Q: The target is a DUF7344 domain-containing protein from Haloarculaceae, possibly just one domain of it: MDNTESVQDAATEIESRLSALLHALRALRRRRVVRLLDSSLSEDVVSTRWLARQVAGTENETAPVHATSKQYKNVYNALSQTHLPTLSNANIIVYDPQRQEVRSGPALRLAVLLLDITEPTIEVFYT

The starting binder is an antibody Fv: VH: EVQLQQSGAELVKPGASVKLSCTASGFTDTDYSMHWVKQRPEKGLEWIGRISFDTLEAKYDPKFQDKATITADTSSNTAYLQLSSLTSEDTAVYYCAGIHPSQGAYWGQGTTLTVSS VL: DIQMTQSPASLSASVGETVTITCRASGNIYFQLAWYQQKQGKSPQLLVYNADRLADGVPSRFSGSGSGTQYSLKINSLQPEDFGSYYCQHTFNPPRTFGGGTKLEIK

Co-folded model of the target and the binder:
């Protein structure tokens, strides 16, 4: 019973949340999902299919409707199996794998702010 | 270019049921949801629930879970709101709102429901 | 369930003035807040989503701000077409409740 253990638990929790946030943002596809949700209407859910079409279009420099079936399927499988669960673990999104529905999570704006600071800073530093 | 057209005004007796409709045109795919909102005279807006046109799954405010049933027909881009066991508290204007992540948010014109004996 | 408290309930202002409407949420909604305008006898229209993102076609004199539990809609340089009612709605965990509304009357 002591404040030392409680203080240590709080510090450990912050370090854990930071690690999850940074891990979630290491992949380009996950950063693209974050940006898409930030710029889309958040009054309800979006489908994994919609996200996959948007990402497949961007990756292949084409409109979402023009991505091939193979390009779309690759992205969909990666989102549903890996990227959406990873973003959900960081509280960046809320992901329902049974319904294949995604909505903005509590940490979405935090992820956006980190990208807004770091991406332009990187650009300035190396150009 | 997106438009939502709601069914006409209804006058019904207490205890009856009613089914209101909302038809969307101009959405380019089924990646949208249809929300239902209640507005009583001199009152604010109340969210009833919504249905996804992609999955056809509905979600409700618990206050309406025993009152309202939301369904949809994707072939006609039409959502329905069924209200059961009507009372005078159900007298209101009911709006539908279509939400598409990239095309935007659009509202129907409203349907006036009057429950009167 | 999160409750939204909107203030003021009514407001009178002159063309050219700047007004601010506020909403307080009973818990953190993490920027997931929308603002709507409803003119007399018309359907609501989306103004702002995600706390500070302006909907397409909305004049730049409208702006949203806030974080946590406190959010505001600001209207600079009021125009005659701005009168009507304004509602906030949180878009976090369902149910996605509305604020009580603010009736804006132009003097």
């Amino acid at each position: 019973m002591d404040n030392t253990e409680s203080v240590q638990d709080a510090a450990t929790e912050i370090e854990s949340r930071l690690s999850a946030l940074l891990h979630a943002l290491r992949a380009l596809r996950r950063r693209r999902v974050v940006r898409l949700l930030d710029s889309s209407l958040s009054e309800d859910v979006v489908s994994t299919r919609w996200l996959a079409r948007q990402v497949a279009g961007t990756e292949n420099e084409t409109a979402p409707v023009h991505a091939t079936s193979k390009q779309y399927k690759n992205v969909y499988n990666a989102l549903s199996q890996t990227h959406l669960p990873t973003l959900s673990n960081a509280n960046i999104i809320v992901y329902d794998p049974q319904r294949q529905e995604v909505r903005s999570g509590p940490a979405l704006r935090l992820a956006v702010l980190l990208l807004d600071i770091t991406e332009p800073t990187i650009e300035v530093f190396y150009t | 270019e997106v438009q939502l057209q709601q069914s006409g005004a209804e006058l019904v007796k207490p205890g009856a049921s009613v089914k209101l409709s909302c038809t969307a045109s101009g959405f380019t795919d089924t990646d949208y949801s249809m929300h239902w909102v209640k507005q009583r005279p001199e009152k604010g807006l109340e969210w009833i629930g919504r249905i996804s046109f992609d999955t056809l799954e509905a979600k409700y405010d618990p206050k309406f879970q025993d009152k309202a049933t939301i369904t949809a027909d994707t072939s006609s881009n039409t959502a329905y709101l069924q209200l059961s066991s009507l009372t005078s508290e159900d007298t209101a204007v009911y709006y539908c709102a279509g939400i598409h992540p990239s095309q935007g948010a659009y509202w129907g014109q409203g349907t006036t429901l009057t429950v009167s004996s | 369930d999160i409750q939204m408290t909107q203030s003021p309930a009514s407001l009178s202002a002159s063309v050219g003035e700047t007004v601010t409407i506020t909403c307080r949420a009973s818990g953190n909604i993490y920027f997931q807040l929308a603002w709507y305008q409803q003119k007399q006898g018309k359907s609501p229209q989306l103004l702002v989503y995600n706390a500070d993102r302006l909907a397409d076609g909305v004049p730049s004199r409208f702006s949203g701000s806030g974080s946590g539990t406190q959010y505001s809609l600001k209207i600079n340089s009021l125009q005659p077409e701005d009168f009507g009612s304004y509602y906030c709605q949180h878009t976090f965990n369902p149910p996605r409740t509305f604020g009580g509304g603010t009736k804006l009357e132009i003097k």

Where do they meet?

A: The antibody surrounds a target loop, S40 to S47, which carries L41, two valines and the acidic pair E43 and D44. On one side, the heavy chain reaches target R49, W50 and R53 on a helix, along with R99 and E101. On the other, the light chain meets target D38, R103, S104, P106 and R109. Numbering runs sequentially along each chain, without an antibody scheme. All structures and binding outcomes here are computed, and none has experimental support.

Q: The starting design is the first baseline. Would heavy E57D with light Y49K/R96K be a stronger or a weaker candidate?

A: Stronger, by prediction, so it becomes the baseline. In CDR-H2, the shorter D57 keeps the salt bridge to target R99, though it lies near the like-charged E101. Framework K49 gives up tyrosine's contacts with target S39 and L41 and hydrogen-bonds to the S40 backbone. In CDR-L3, K96 still holds target D44 and the E43 backbone, without arginine's close approach to the positive R103. Less repulsion there may help, but the three changes cannot be separated.

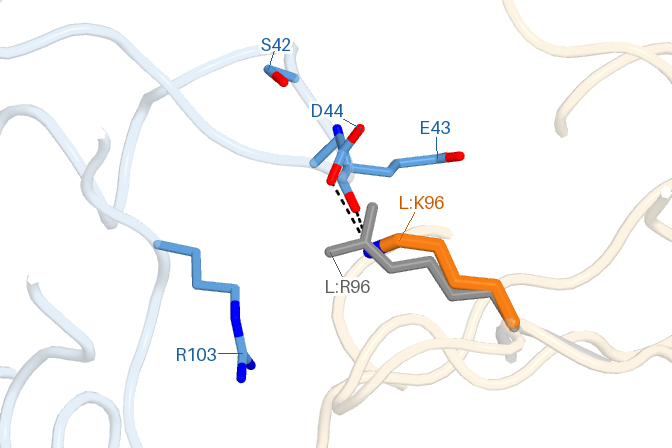
Light R96K beside target E43, D44 and R103, with the old side chain gray, the new one orange and the target's residues blue. In every panel, a dashed line is a polar contact in that particular model; a bond that most other predictions lack is treated as absent in the text.

Q: Claim: heavy D29N binds better than the baseline. Agree or disagree?

A: Disagree; predicted binding is about equal, and the baseline stays. D29 in CDR-H1 forms a salt bridge with target R53, which the uncharged asparagine only grazes. That bridge appears dispensable, perhaps because heavy D31 also pairs with R53.

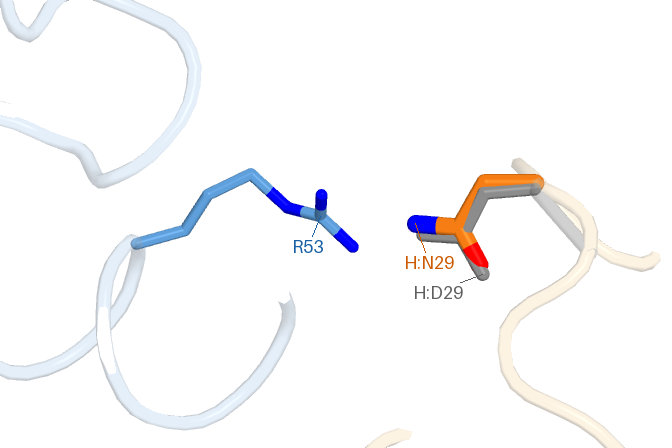
Heavy D29N next to target R53.

Q: Is light R53K a neutral change for binding?

A: Yes, neutral in the model, so it is not kept. At this CDR-L2 position, lysine reproduces both of arginine's interactions with target D38, a salt bridge and a hydrogen bond to its backbone. Either long, positive side chain seems to serve.

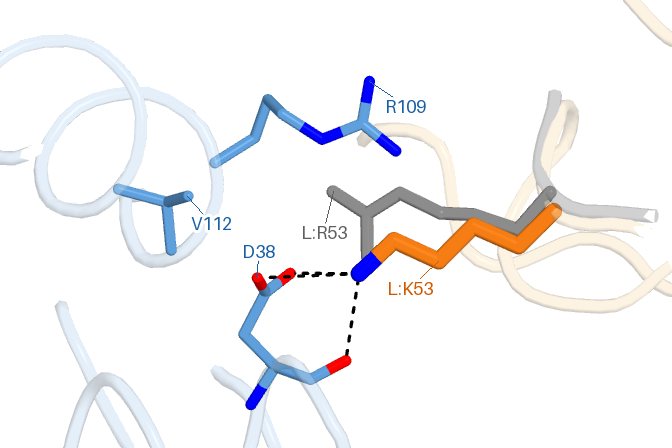
Light R53K with target D38, R109 and V112.

Q: Would heavy P101K make a stronger or a weaker candidate?

A: Far weaker, the prediction says, and it is dropped. P101 in CDR-H3 nestles against target S42, V46 and W50, while its backbone hydrogen-bonds to that of L41. With lysine, no reliable complex emerges, so there are no new contacts to read. Proline probably shapes the loop and fills a largely nonpolar spot that suits a long, charged side chain poorly.

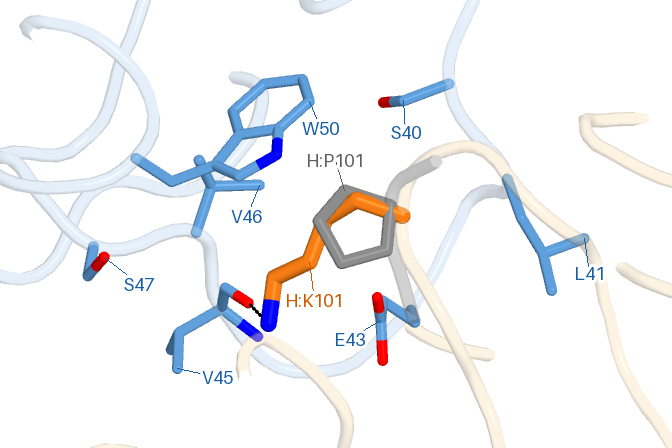
Heavy P101K among target L41, V46 and W50.

Q: Suppose I say heavy H35K with light F31E/K96R improves on the baseline. Do you agree?

A: No; it is expected to bind worse and is set aside. Heavy K35 trades histidine's hydrogen bond and close fit with target D44 for a salt bridge to E43. Light E31 lies against target R109, as phenylalanine did, but forms no salt bridge. Light R96 keeps the bridge to D44, loses the E43 backbone bond and approaches the positive R103. Light F92 also leaves target P106. A looser hold on D44 could matter, though no single change can be blamed.

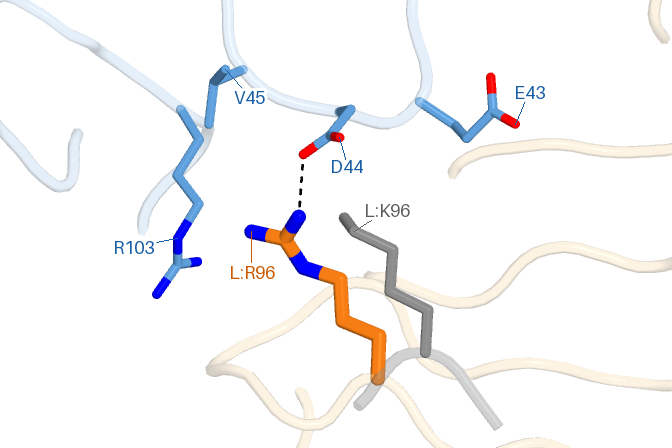
Light K96R near target E43, D44 and R103.

Q: Does light T91N leave binding unchanged?

A: Essentially yes, as modelled, and the baseline stands. T91 in CDR-L3 rests against target E43. Asparagine keeps that contact and adds a hydrogen bond, while the backbone of light F92 gains one to target R103. The contacts do not explain why these additions bring no benefit.

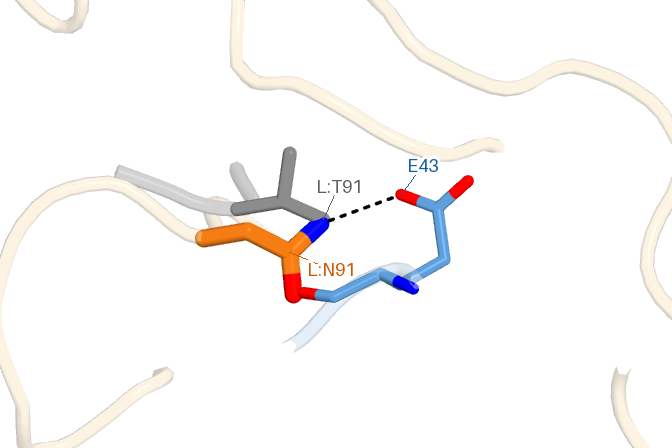
Light T91N beside target E43.

Q: What about heavy D54G/G104R with light F92L, stronger or weaker?

A: Much weaker by prediction, with no dependable binding arrangement, so it is discarded. Glycine removes heavy D54's salt bridge to target R49. Arginine adds bulk and charge where heavy G104 just brushes target L41. Leucine replaces the light F92 ring that lies against target P106. Any of these could be responsible.

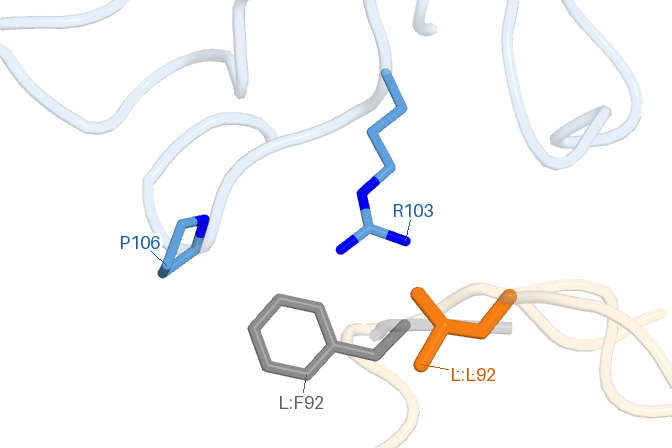
Light F92L with target R103 and P106.

Q: Claim: heavy S52L/D54V/P101L is a better binder than the baseline. Agree?

A: Disagree; it is predicted to be far worse and is not kept. The model cannot place it with confidence. Leucine enlarges S52, which hardly reaches target E101, and valine cannot form D54's bridge to target R49. L101 is nonpolar but lacks the ring that restrains the backbone beside target L41. That fits a need for proline itself, although the other changes cloud the inference.

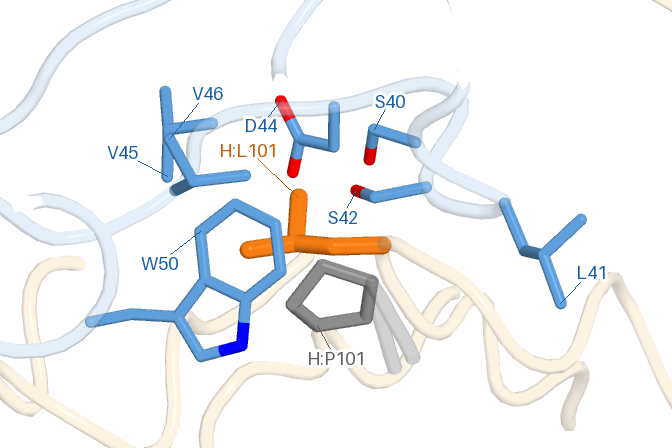
Heavy P101L, laid onto the earlier design's pose, among target L41, V46 and W50.

Q: Is heavy S102A with light R53I/F92D neutral?

A: No, it is severely detrimental in the prediction, leaving no trustworthy complex, and the baseline holds. Alanine lacks the hydroxyl with which heavy S102 bonds to target W50. Isoleucine removes light R53's charge opposite target D38, and aspartate puts a charge where light F92 covers the nonpolar target P106. Their separate costs are unknown.

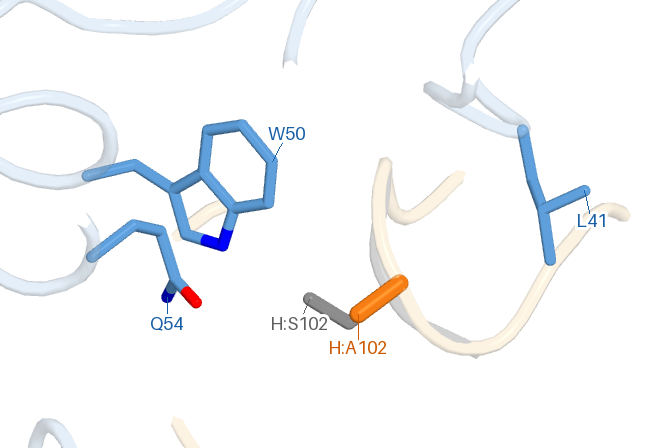
Heavy S102A near target L41, W50 and Q54.

Q: Would heavy D31N be stronger or weaker?

A: Neither; it is computed to be equivalent and is not adopted. D31 in CDR-H1 bridges target R49 and R53, hydrogen-bonds to S47 and leans on W50. Asparagine retains only the W50 contact, and heavy S102 loses its bond to that tryptophan. Heavy D54 picks up S47, which may compensate. The charge at heavy 31 looks optional.

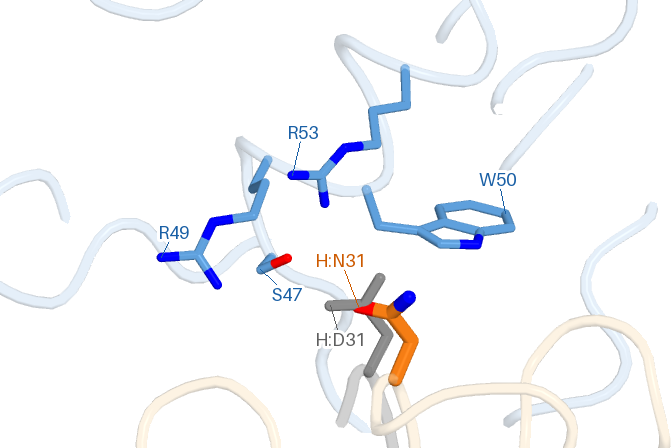
Heavy D31N with target S47, R49, W50 and R53.

Q: Would you agree that heavy D31L/S33N with light T91Y beats the baseline?

A: No; predicted binding is far worse, without a credible pose, so it is dropped. Leucine strips the polar group from heavy 31, beside target S47, R49 and R53. Asparagine enlarges heavy S33, at the edge of target D44, and tyrosine puts a large ring where light T91 meets target E43. Crowding around the acidic pair is plausible but unproven.

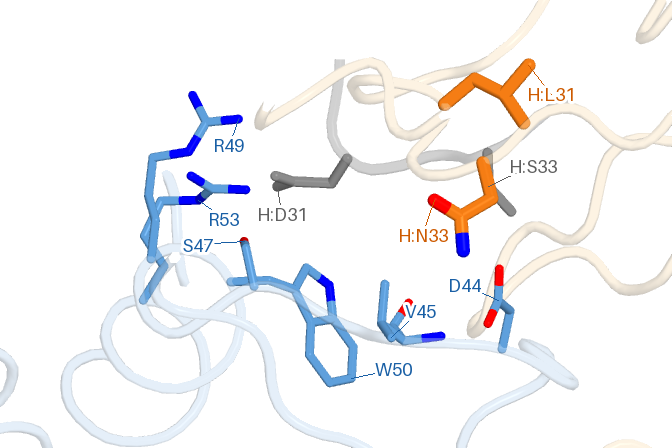
Heavy D31L/S33N, laid onto the earlier design's pose, near target D44, R49, W50 and R53.

Q: Is light K96Y neutral as far as binding goes?

A: Yes, the model finds it neutral, and lysine stays. Tyrosine loses the salt bridge to target D44 and the bond to the E43 backbone, but still lies against D44 and hydrogen-bonds to it. Light F92 gains a backbone bond to target R103. A neutral hydrogen-bond donor apparently can stand in for the charge here.

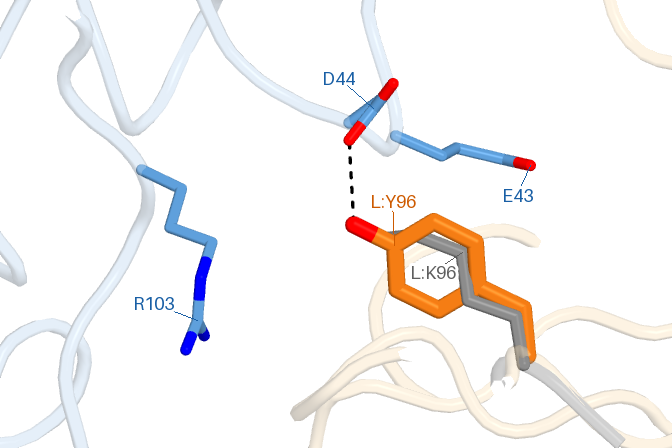
Light K96Y beside target E43, D44 and R103.

Q: Is light Y30M/R53S/F92H a stronger or a weaker candidate?

A: Far weaker, as predicted; no convincing complex forms, and the baseline remains. Light Y30 and F92 both touch target P106, and aromatic rings often stack well on proline. Methionine and the smaller, more polar histidine alter both contacts, while serine removes the charge facing target D38. All three variants that replace F92 fare badly, but each carries other changes too.

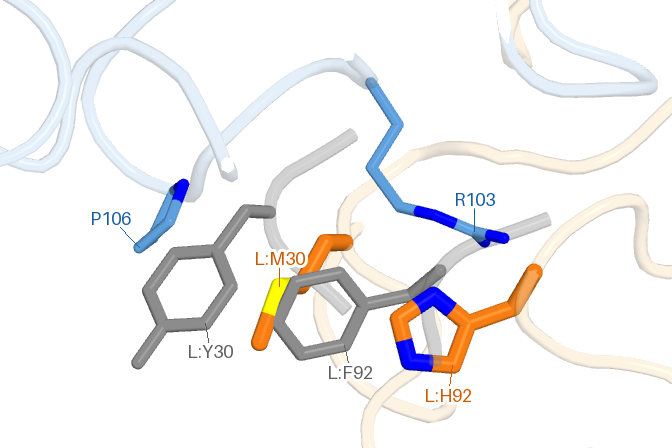
Light Y30M/F92H around target R103 and P106.

Q: Claim: heavy S102V binds better. Agree or disagree?

A: Disagree; it is expected to bind about equally, so serine stays. Valine exchanges the hydrogen bond to target W50 for nonpolar contact with it. Elsewhere, heavy D54 gains a bond to target S47 and light K49 loses its bond to S40. The tryptophan seems to accept either kind of neighbour.

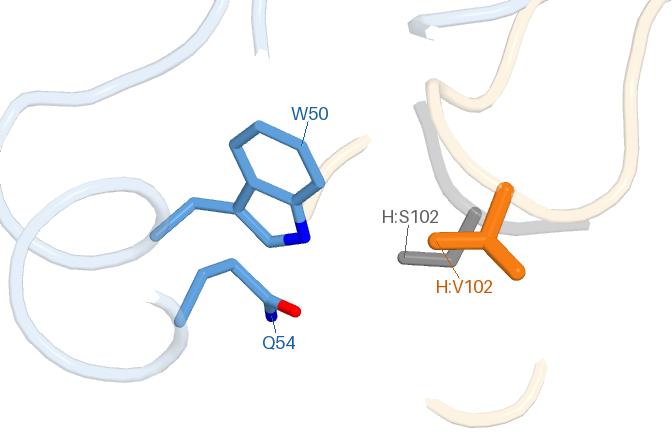
Heavy S102V next to target W50 and Q54.

Q: Is heavy T55N a neutral change?

A: No, it is predicted to be beneficial and joins the baseline. T55 in CDR-H2 touches target E101 and hydrogen-bonds to it. Asparagine keeps a bond to E101 and adds one to the backbone of target R99. Its amide reaches farther than threonine's hydroxyl, which probably lets it serve both partners.

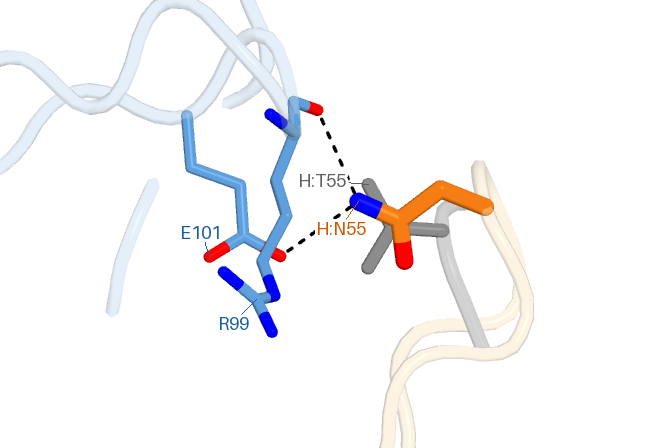
Heavy T55N with target R99 and E101.

Q: Would heavy S33Y/A105N with light K96R be stronger or weaker than that baseline?

A: Stronger in the prediction, and all three are kept. Heavy Y33 gives up serine's hydrogen bond to target D44 and lays its ring against V45 and V46. Heavy N105 in CDR-H3 bonds to target E43, where alanine had no lasting contact. Light R96 loses the E43 backbone bond but forms salt bridges to both E43 and D44. Heavy T30 gains bonds to target R49, while heavy D31 and H35 lose theirs to S47 and D44. K96R also appears in a weaker variant, so its value may depend on its neighbours, and the credit belongs to the set.

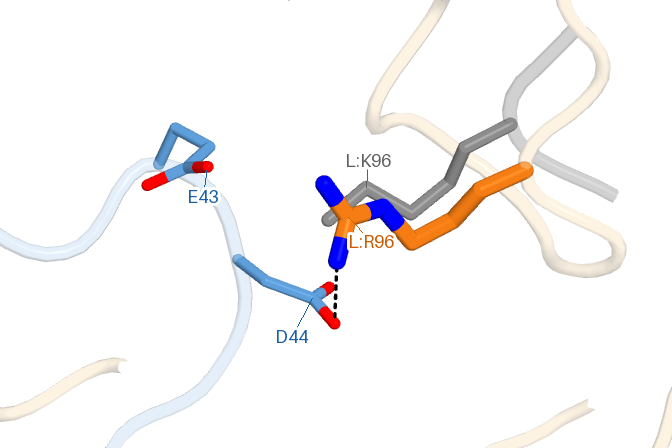
Light K96R beside target E43 and D44.

Q: Which design is best overall?

A: That one, which is predicted to bind far better than the start, with a confidently modelled interface. It carries heavy S33Y/T55N/E57D/A105N and light Y49K, with light 96 back to arginine. Its sequence is: VH: EVQLQQSGAELVKPGASVKLSCTASGFTDTDYYMHWVKQRPEKGLEWIGRISFDNLDAKYDPKFQDKATITADTSSNTAYLQLSSLTSEDTAVYYCAGIHPSQGNYWGQGTTLTVSS VL: DIQMTQSPASLSASVGETVTITCRASGNIYFQLAWYQQKQGKSPQLLVKNADRLADGVPSRFSGSGSGTQYSLKINSLQPEDFGSYYCQHTFNPPRTFGGGTKLEIK

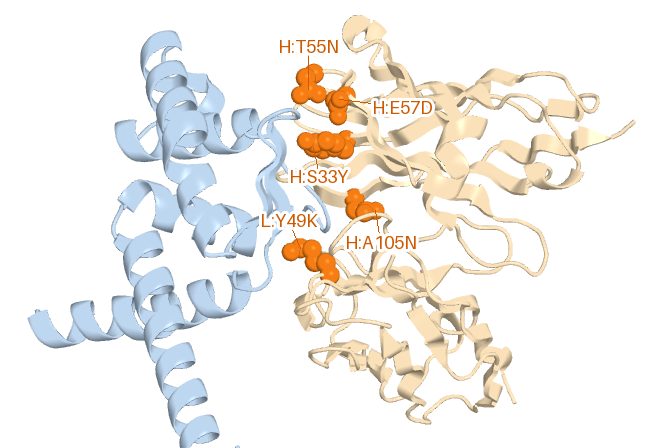
The whole final complex, with the target pale blue, the binder pale orange and side chains that differ from the start as orange spheres.

Q: So what does this target want from a binder?

A: The predictions favor surrounding target E43 and D44 with hydrogen-bond donors and positive charges, here heavy R50 and N105 and light Y36 and R96. They favor proline at heavy 101 against target L41, V46 and W50, and the best design adds an aromatic ring at heavy 33 over the valines. Asparagine at heavy 55, reaching the target R99 backbone, is the only change that helps when tested alone.

With less certainty, they favor keeping aspartate at heavy 54 for target R49, a positive residue at light 53 for target D38, and aromatics at light 30 and 92 for target P106. Heavy 29 and 31 each tolerate asparagine, and heavy 102 tolerates valine. The clearest thing to avoid is replacing heavy P101, especially with lysine. Bulk at heavy 104 or light 91 is also suspect, though it is seen only alongside other changes.